Interviewer: A phenylalanine juts from a helix of our target, a PDZ domain-containing protein, into the site occupied by a 63-residue, three-helix minibinder.

The target sequence is: TAGISFAIPSDKIRQFLAESYDRQKDAKKKYIGVRMMTLTPALAKELKTRHRDFPDITSGAYVMEVIAKTPAANGGLKDHDVIISINGQRISTATDVSAAIKRDDVLRIVVRRGNEDAILTIMPMEIDP

The binder starts as: NSSSSSSSEEIKELIKELLEILKRQGNDEVAKLFKFLDIDDMDDDDAENLLYYLIYELLRKSP

Predicted starting complex, target first:
């Protein structure tokens, strides 16, 4: 029975969500509504096997999910985009994107989408409205 | 500017737990996509982002 049905660690999840929300609220953190992570060669290889049109790059910030009704969604960011530049600065990691969101009020974001680049303008919003 | 290093190992352990749960629930695509990542050496921002993603995938796919 234990091997078929695993208990969801709901206490740990609730603790993480509560602490994350408080941390973001206290810091007055801005966001654009995207779940992303650093693209590595290993991740790029795996993504290429699932998406034939995934670009032939191995660094940047990979967009896992764009949250509906957010600045990212309204600005045209799409799942599976790879962020490669913001405001003229190269993006190599998800931390680079977070830094840009904190630093700037208007983000001119270049993404690699398939075999092309797309240029988006996104304005972060404050989490605690 | 610190990305909460004190809770970093808790986040990474929770990621591993959720990947196993998702795999056993048949969401093999998500688990397989991230199985090859070096979770222990992951940046704090990456780990937090991945954990959020997995939590919402778990909620979406829970039978």
């Amino acid at each position: 029975t234990a091997g078929i049905s695993f208990a969801i660690p709901s206490d740990k999840i609730r603790q993480f969500l509560a602490e994350s929300y408080d941390r973001q609220k206290d810091a007055k953190k801005k966001y654009i509504g995207v779940r992303m992570m650093t693209l590595t060669p290993a991740l790029a290889k795996e993504l290429k096997t699932r998406h034939r049109d995934f670009p032939d790059i191995t660094s940047g910030a990979y967009v896992m999910e764009v949250i509906a009704k957010t600045p990212a969604a309204n600005g045209g960011l799409k799942d599976h985009d790879v962020i490669i530049s913001i405001n003229g600065q190269r993006i190599s990691t998800a931390t680079d994107v977070s830094a840009a969101i904190k630093r700037d009020d208007v983000l001119r974001i270049v993404v690699r989408r398939g075999n092309e680049d797309a240029i988006l303008t996104i304005m972060p919003m404050e989490i605690d409205p | 500017n610190s990305s909460s290093s004190s809770s970093s190992e808790e986040i990474k352990e929770l990621i591993k737990e959720l990947l196993e749960i998702l795999k056993r629930q048949g969401n093999d695509e998500v688990a397989k996509l991230f199985k090859f990542l070096d979770i222990d050496d992951m940046d704090d921002d990456d780990a937090e982002n991945l954990l959020y993603y997995l939590i919402y995938e778990l909620l979406r796919k829970s039978p």

Designer: That is target Phe16. Every structure and binding outcome we discuss is a computational prediction, not an assay result.

Interviewer: Binder Tyr53, in helix 3, rests against target Arg35, Met64 and Glu65. Briefly, what does p.Tyr53Trp do to binding?

Designer: It impairs predicted binding, and the candidate has no reliable placement. The larger indole may fit poorly against these strands.

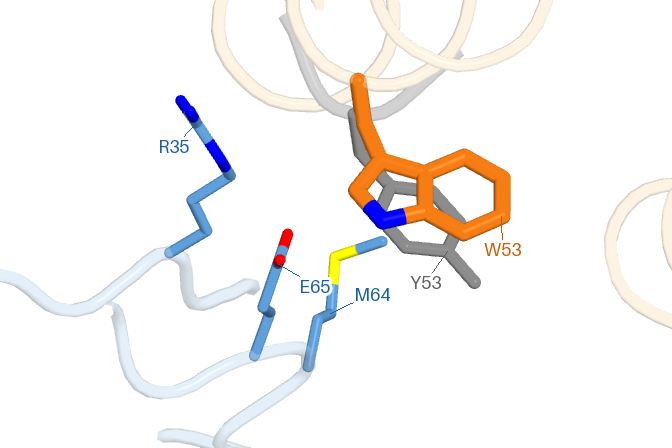
The p.Tyr53Trp site with target Arg35, Met64 and Glu65; the old side chain is gray, the new orange and the target blue. The close-ups each come from a single predicted structure, whose polar contacts are dashed; only those that persist from model to model count as bonds in the text.

Interviewer: Binder Glu48 touches target Phe16, hydrogen-bonds to Ser20 and forms a salt bridge with Arg23. Is binding preserved with p.Glu48Asp?

Designer: Essentially, yes, as modelled. The shorter aspartate loses Ser20 but keeps the other contacts, suggesting that hydrogen bond is dispensable. The start remains the running best.

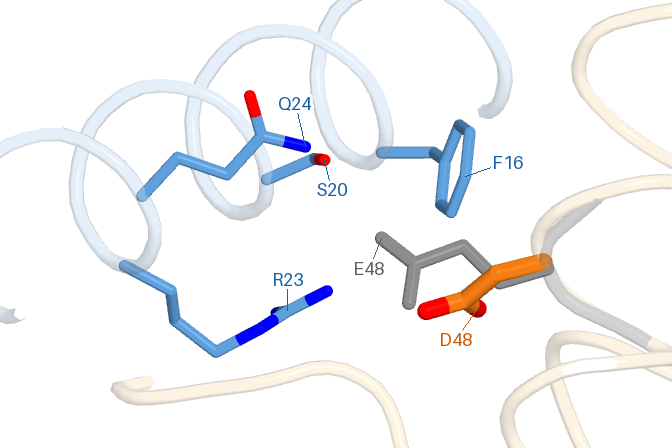
The p.Glu48Asp site with target Phe16, Ser20 and Arg23.

Interviewer: Binder Asp45 hydrogen-bonds to target Thr95. Should I prioritize p.Asp45Val?

Designer: Yes, predicted binding rises, and this becomes the running best. Valine nestles against target Ala94 and Thr95, while binder Asp43 takes over hydrogen bonding to Thr95. Covering their methyl groups without sacrificing a polar contact probably helps.

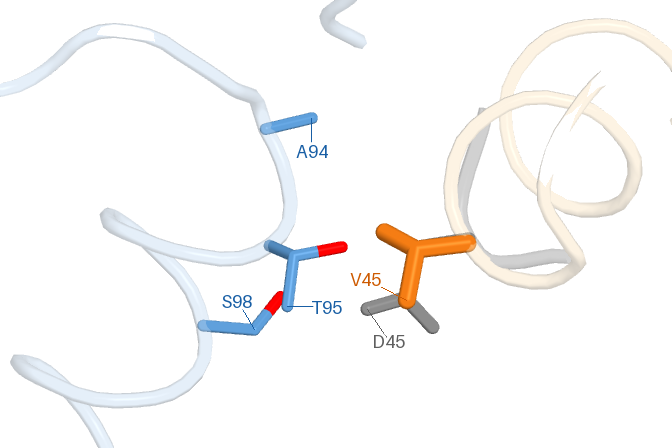
The p.Asp45Val site with target Ala94, Thr95 and Ser98.

Interviewer: In binder helix 1, Ile11 meets target Phe16, Leu18 meets Pro9, Ile21 meets Ile8 and Pro9, and Gln25 grazes Ser5 and Ile8. Which binds more tightly, the running best or a candidate with p.Ile11Asp, p.Leu18Val, p.Ile21Leu and p.Gln25Glu?

Designer: Neither; the predictions look equivalent, so nothing carries forward. Val18 loses steady contact and Leu21 keeps only Pro9, but added packing by binder Leu14 and Leu50 may compensate.

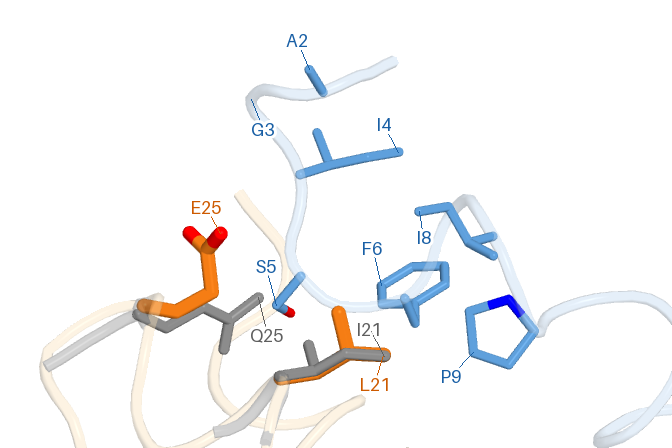
The p.Ile21Leu and p.Gln25Glu sites with target Ser5, Ile8 and Pro9.

Interviewer: Binder Asp46 lies against target Met37 and Thr38, hydrogen-bonding to the threonine's backbone and side chain. Should we expect improvement from p.Asp46Glu?

Designer: No, expect a steep decline, with no dependable bound structure. The charge is unchanged, so the extra methylene probably pushes the carboxylate out of hydrogen-bonding position.

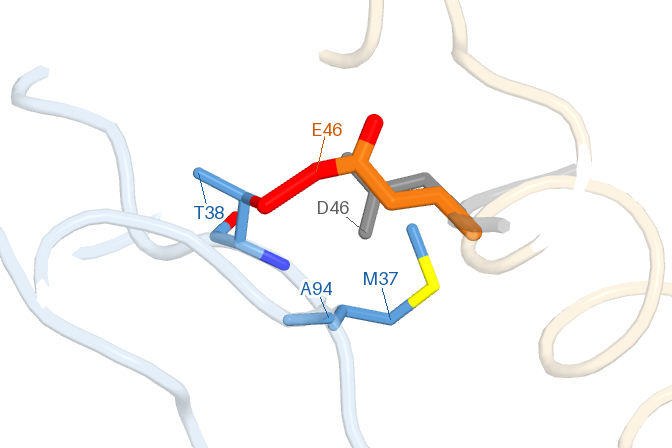
The p.Asp46Glu site with target Met37 and Thr38.

Interviewer: Binder Leu33 contacts target Leu43, Glu46, Leu47 and Arg50. What does p.Leu33Lys do alongside p.Ile21Glu and p.Gln25Ser, by target Ile8, and p.Val45Phe, by Thr95?

Designer: It leaves predicted binding about level, and the running best stands. Lys33 keeps only target Leu47, while Phe45 additionally reaches target Ser98 and Glu21 meets Phe6 and Ile8. Gains may offset losses.

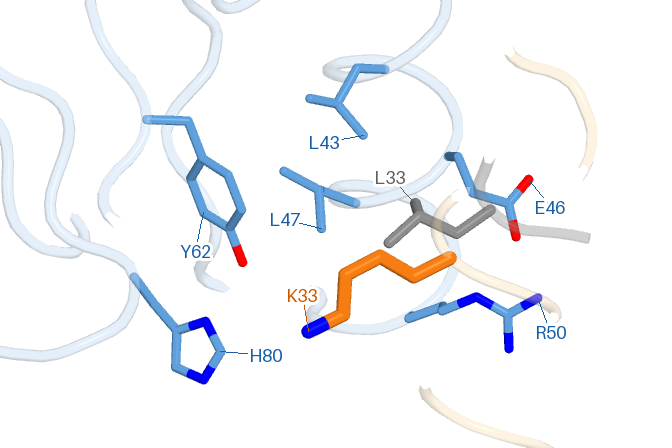
The p.Leu33Lys site with target Leu43, Glu46, Leu47 and Arg50.

Interviewer: Binder Asp43 and Asp46 bond to target Thr95 and Thr38 respectively, Leu58 grazes Ile8, and Arg24 lacks a steady partner. Does binding survive p.Arg24Gln, p.Asp43Lys, p.Asp46Asn and p.Leu58Val?

Designer: No, it is predicted to fall sharply, and no convincing complex emerges. Removing both hydrogen-bonding carboxylates is a plausible cause, though no substitution is isolated.

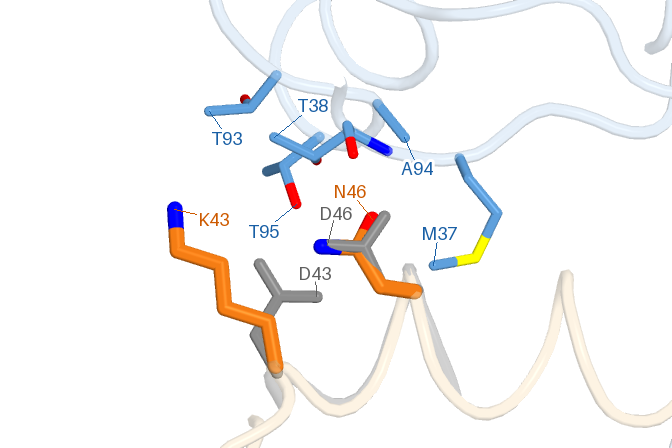
The p.Asp46Asn and p.Asp43Lys sites, laid onto the earlier design's pose, with target Met37, Thr38 and Thr95.

Interviewer: Binder Glu48 and Leu51 touch target Phe16, with Glu48 also pairing with Arg23; Gln25 skims Ser5 and Ile8, and Lys32 skims Arg50. Is a candidate with p.Gln25Leu, p.Lys32Ile, p.Glu48Tyr and p.Leu51Ile worth prioritizing?

Designer: Not particularly; computed binding is unchanged, so it isn't kept. Tyr48 and Ile51 still cover target Phe16. The salt bridge goes, perhaps balanced by new packing, including Ile32 against target Arg50.

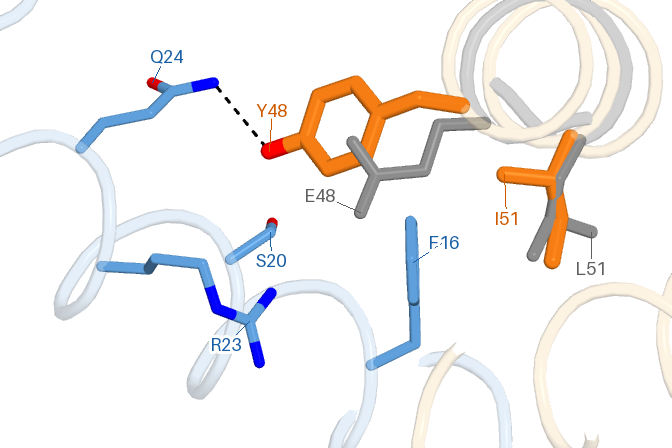
The p.Glu48Tyr and p.Leu51Ile sites with target Phe16 and Arg23.

Interviewer: Binder Leu14 sits on target Pro9 and Lys12, Leu33 on the Leu43 helix, Phe34 on Met64, and Val45 on Ala94 and Thr95. Which binds more tightly, the running best or a candidate with p.Leu14Glu, p.Leu33Phe, p.Phe34Trp and p.Val45Phe?

Designer: The running best, by a wide predicted margin; the candidate's placement is uncertain. Phe45 is tolerated in another combination, so I suspect the charge at binder position 14 or crowding at 33 and 34.

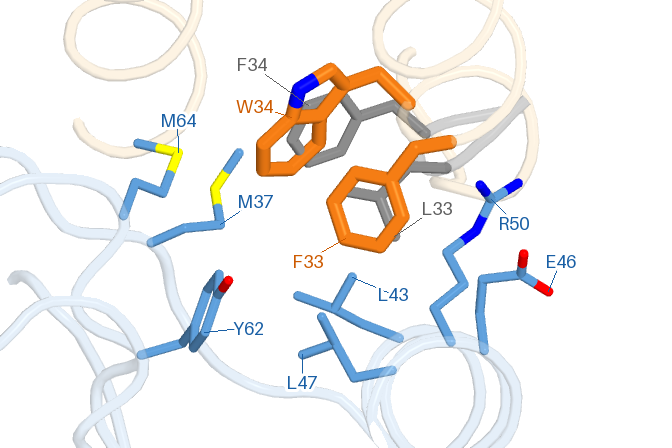
The p.Leu33Phe and p.Phe34Trp sites with target Met37, Leu43, Leu47 and Met64.

Interviewer: Binder Leu58 only brushes target Ile8. Would p.Leu58Tyr improve things?

Designer: Expect no meaningful change, so leucine stays. Tyrosine reaches target Ile13, but binder Leu18 leaves Pro9, possibly an even trade.

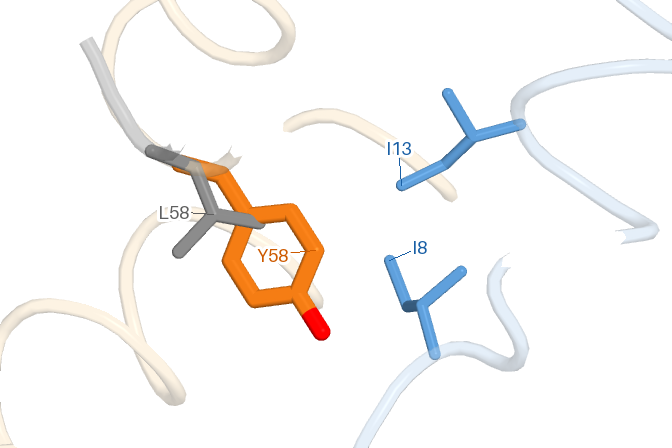
The p.Leu58Tyr site with target Ile8 and Ile13.

Interviewer: Binder Leu18 leans on target Pro9. In short, p.Leu18Ile and binding?

Designer: No predicted effect, and no new running best. Isoleucine contacts target Ile13 instead, apparently exchanging one hydrophobic partner for another.

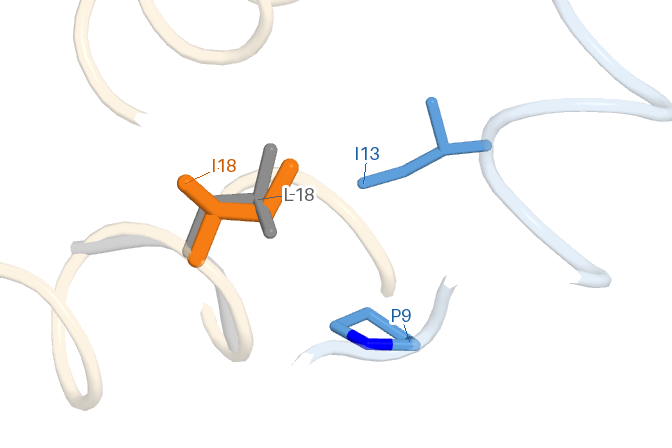
The p.Leu18Ile site with target Pro9 and Ile13.

Interviewer: Binder Ser7 and Glu10 have no lasting contacts, while Lys32 grazes target Arg50 and Leu58 grazes Ile8. Is binding preserved with p.Ser7Glu, p.Glu10Arg, p.Lys32Arg and p.Leu58Tyr?

Designer: Preserved and improved, in the prediction, so all four join the running best. Glu7 forms a salt bridge with target Arg23, Arg10 approaches Glu19, and Tyr58 meets Ile13. Since Tyr58 alone is neutral, charge pairing may explain the gain, although Glu7 also sits near like-charged target Glu19, and Arg32 near Arg50.

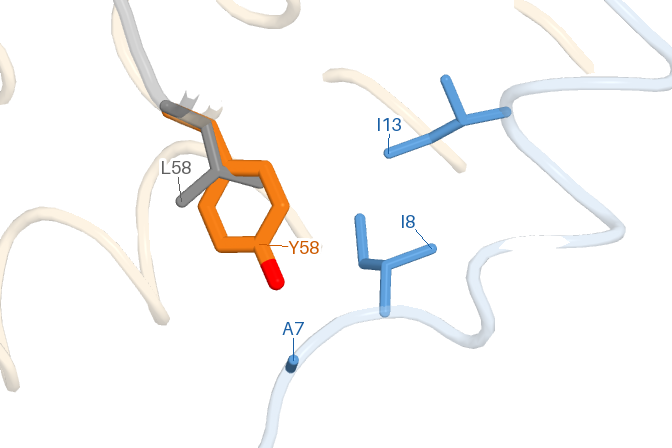
The p.Leu58Tyr site with target Ala7, Ile8 and Ile13.

Interviewer: Binder Tyr53 now touches only target Met64. Should I prioritize p.Tyr53Trp in this background?

Designer: No, predicted binding drops steeply. Tryptophan keeps Met64, but binder Leu33 loses target Leu43, Glu46 and Leu47. The bulkier ring may shift how helix 2 sits.

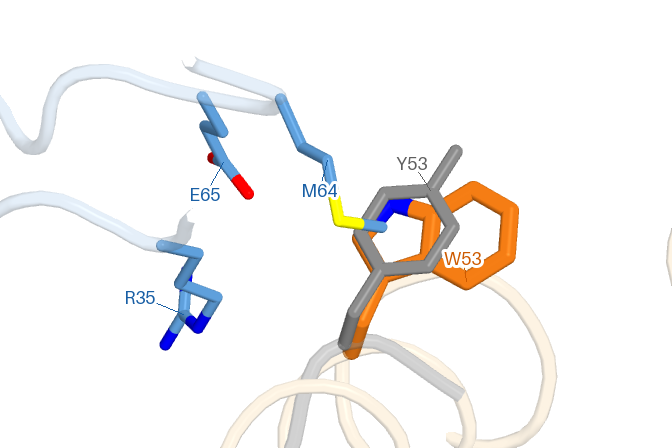
The p.Tyr53Trp site with target Arg35, Met64 and Glu65.

Interviewer: Binder Ser3, in the N-terminal tail, has no regular partner. Which binds more tightly, p.Ser3Met or the running best?

Designer: The candidate is predicted to, and it becomes the running best. Methionine lies against target Arg23, whose long aliphatic stem probably suits a flexible, nonpolar neighbour. Binder Leu14 also gains packing against target Pro9 and Ile13.

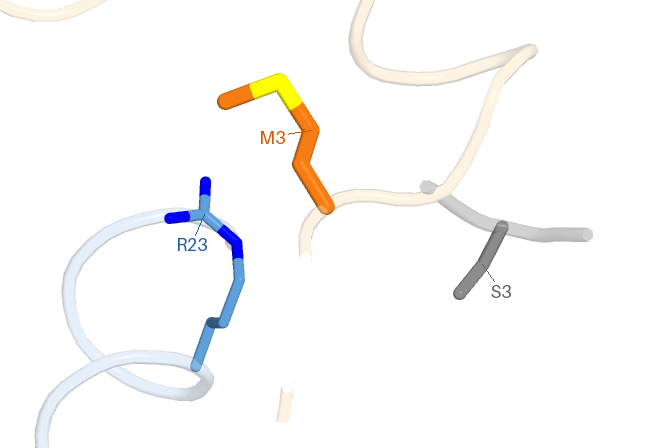
The p.Ser3Met site with target Arg23, the old binder laid onto the new pose.

Interviewer: Binder Glu7 pairs with target Arg23, Leu18 touches Pro9, Glu29 bonds to Arg50, and Leu33 covers the Leu43 helix. Should we expect a gain from p.Glu7Pro, p.Leu18Arg, p.Glu29Asp and p.Leu33Met?

Designer: No, expect a large decline. Asp29 keeps its bonds, but Pro7 and Met3 lose target Arg23, Arg18 leaves Pro9, and Met33 misses both target leucines. Positions 18 and 33 tolerate other changes, so the lost Arg23 contacts or the accumulated damage may be responsible.

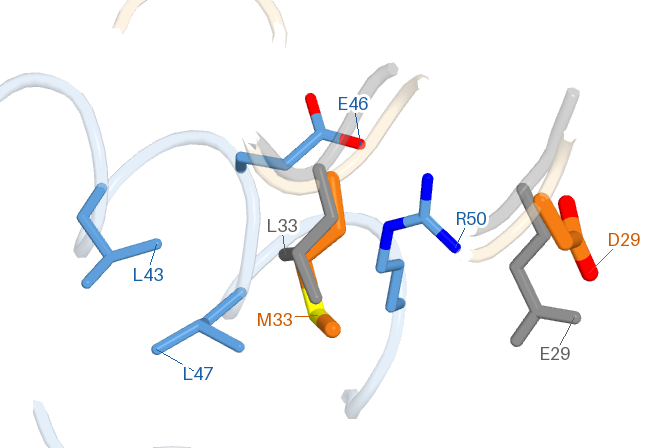
The p.Leu33Met and p.Glu29Asp sites with target Leu43, Glu46, Leu47 and Arg50.

Interviewer: Binder Met3 and Glu7 engage target Arg23, Leu14 sits among Pro9, Lys12 and Ile13, and Phe36 has no stable contact. What is the effect of p.Met3Trp, p.Glu7Thr, p.Leu14Gln and p.Phe36Pro?

Designer: They severely impair modelled binding. Trp3 retains target Arg23, but Thr7 cannot form the salt bridge, and Gln14 leaves its patch for target Phe16. Either loss could matter, as could proline constraining the binder's loop.

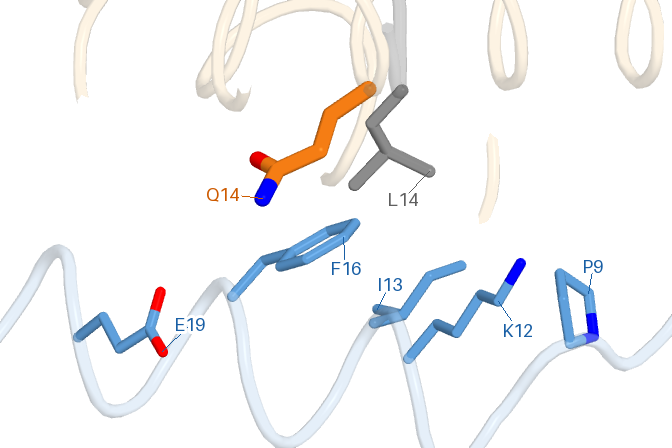
The p.Leu14Gln site with target Pro9, Lys12, Ile13 and Phe16.

Interviewer: Which design is best overall?

Designer: The one carrying p.Ser3Met, p.Ser7Glu, p.Glu10Arg, p.Lys32Arg, p.Asp45Val and p.Leu58Tyr. It is predicted to bind far better than the start, with a confidently modelled interface.

Its sequence is: NSMSSSESERIKELIKELLEILKRQGNDEVARLFKFLDIDDMDDVDAENLLYYLIYEYLRKSP

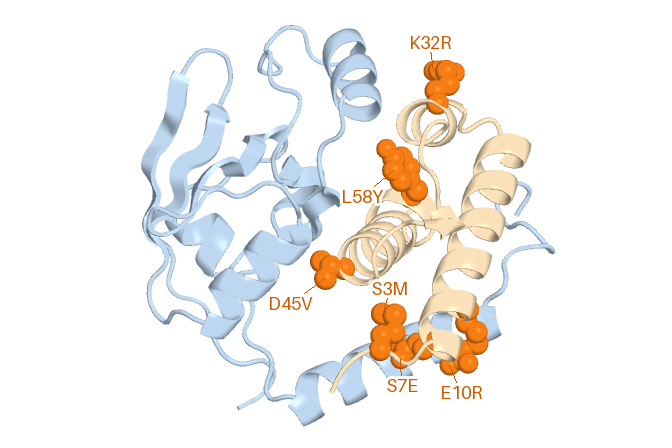
The whole final complex, target pale blue and binder pale orange, with side chains that differ from the start as orange spheres.

Interviewer: What does this target want from a binder?

Designer: The predictions favor an interface centred on binder helix 3: aspartate at 46 for target Thr38, valine at 45 against Ala94 and Thr95, and tyrosine at 53 on Met64. Binder Asn49 bonds to the backbone of target Met36, while Leu51, Tyr52 and Ile55 surround target Phe16, though none of these is varied alone.

Around that core, they favor leucine at binder position 14 against target Pro9 and Ile13, and methionine at 3 on target Arg23, probably helped by glutamate at 7 and arginine at 10 pairing with Arg23 and Glu19. Binder positions 18, 48 and 58 allow some variation. The predictions argue against lengthening Asp46, putting tryptophan at 53 and, less certainly, making Leu14 polar.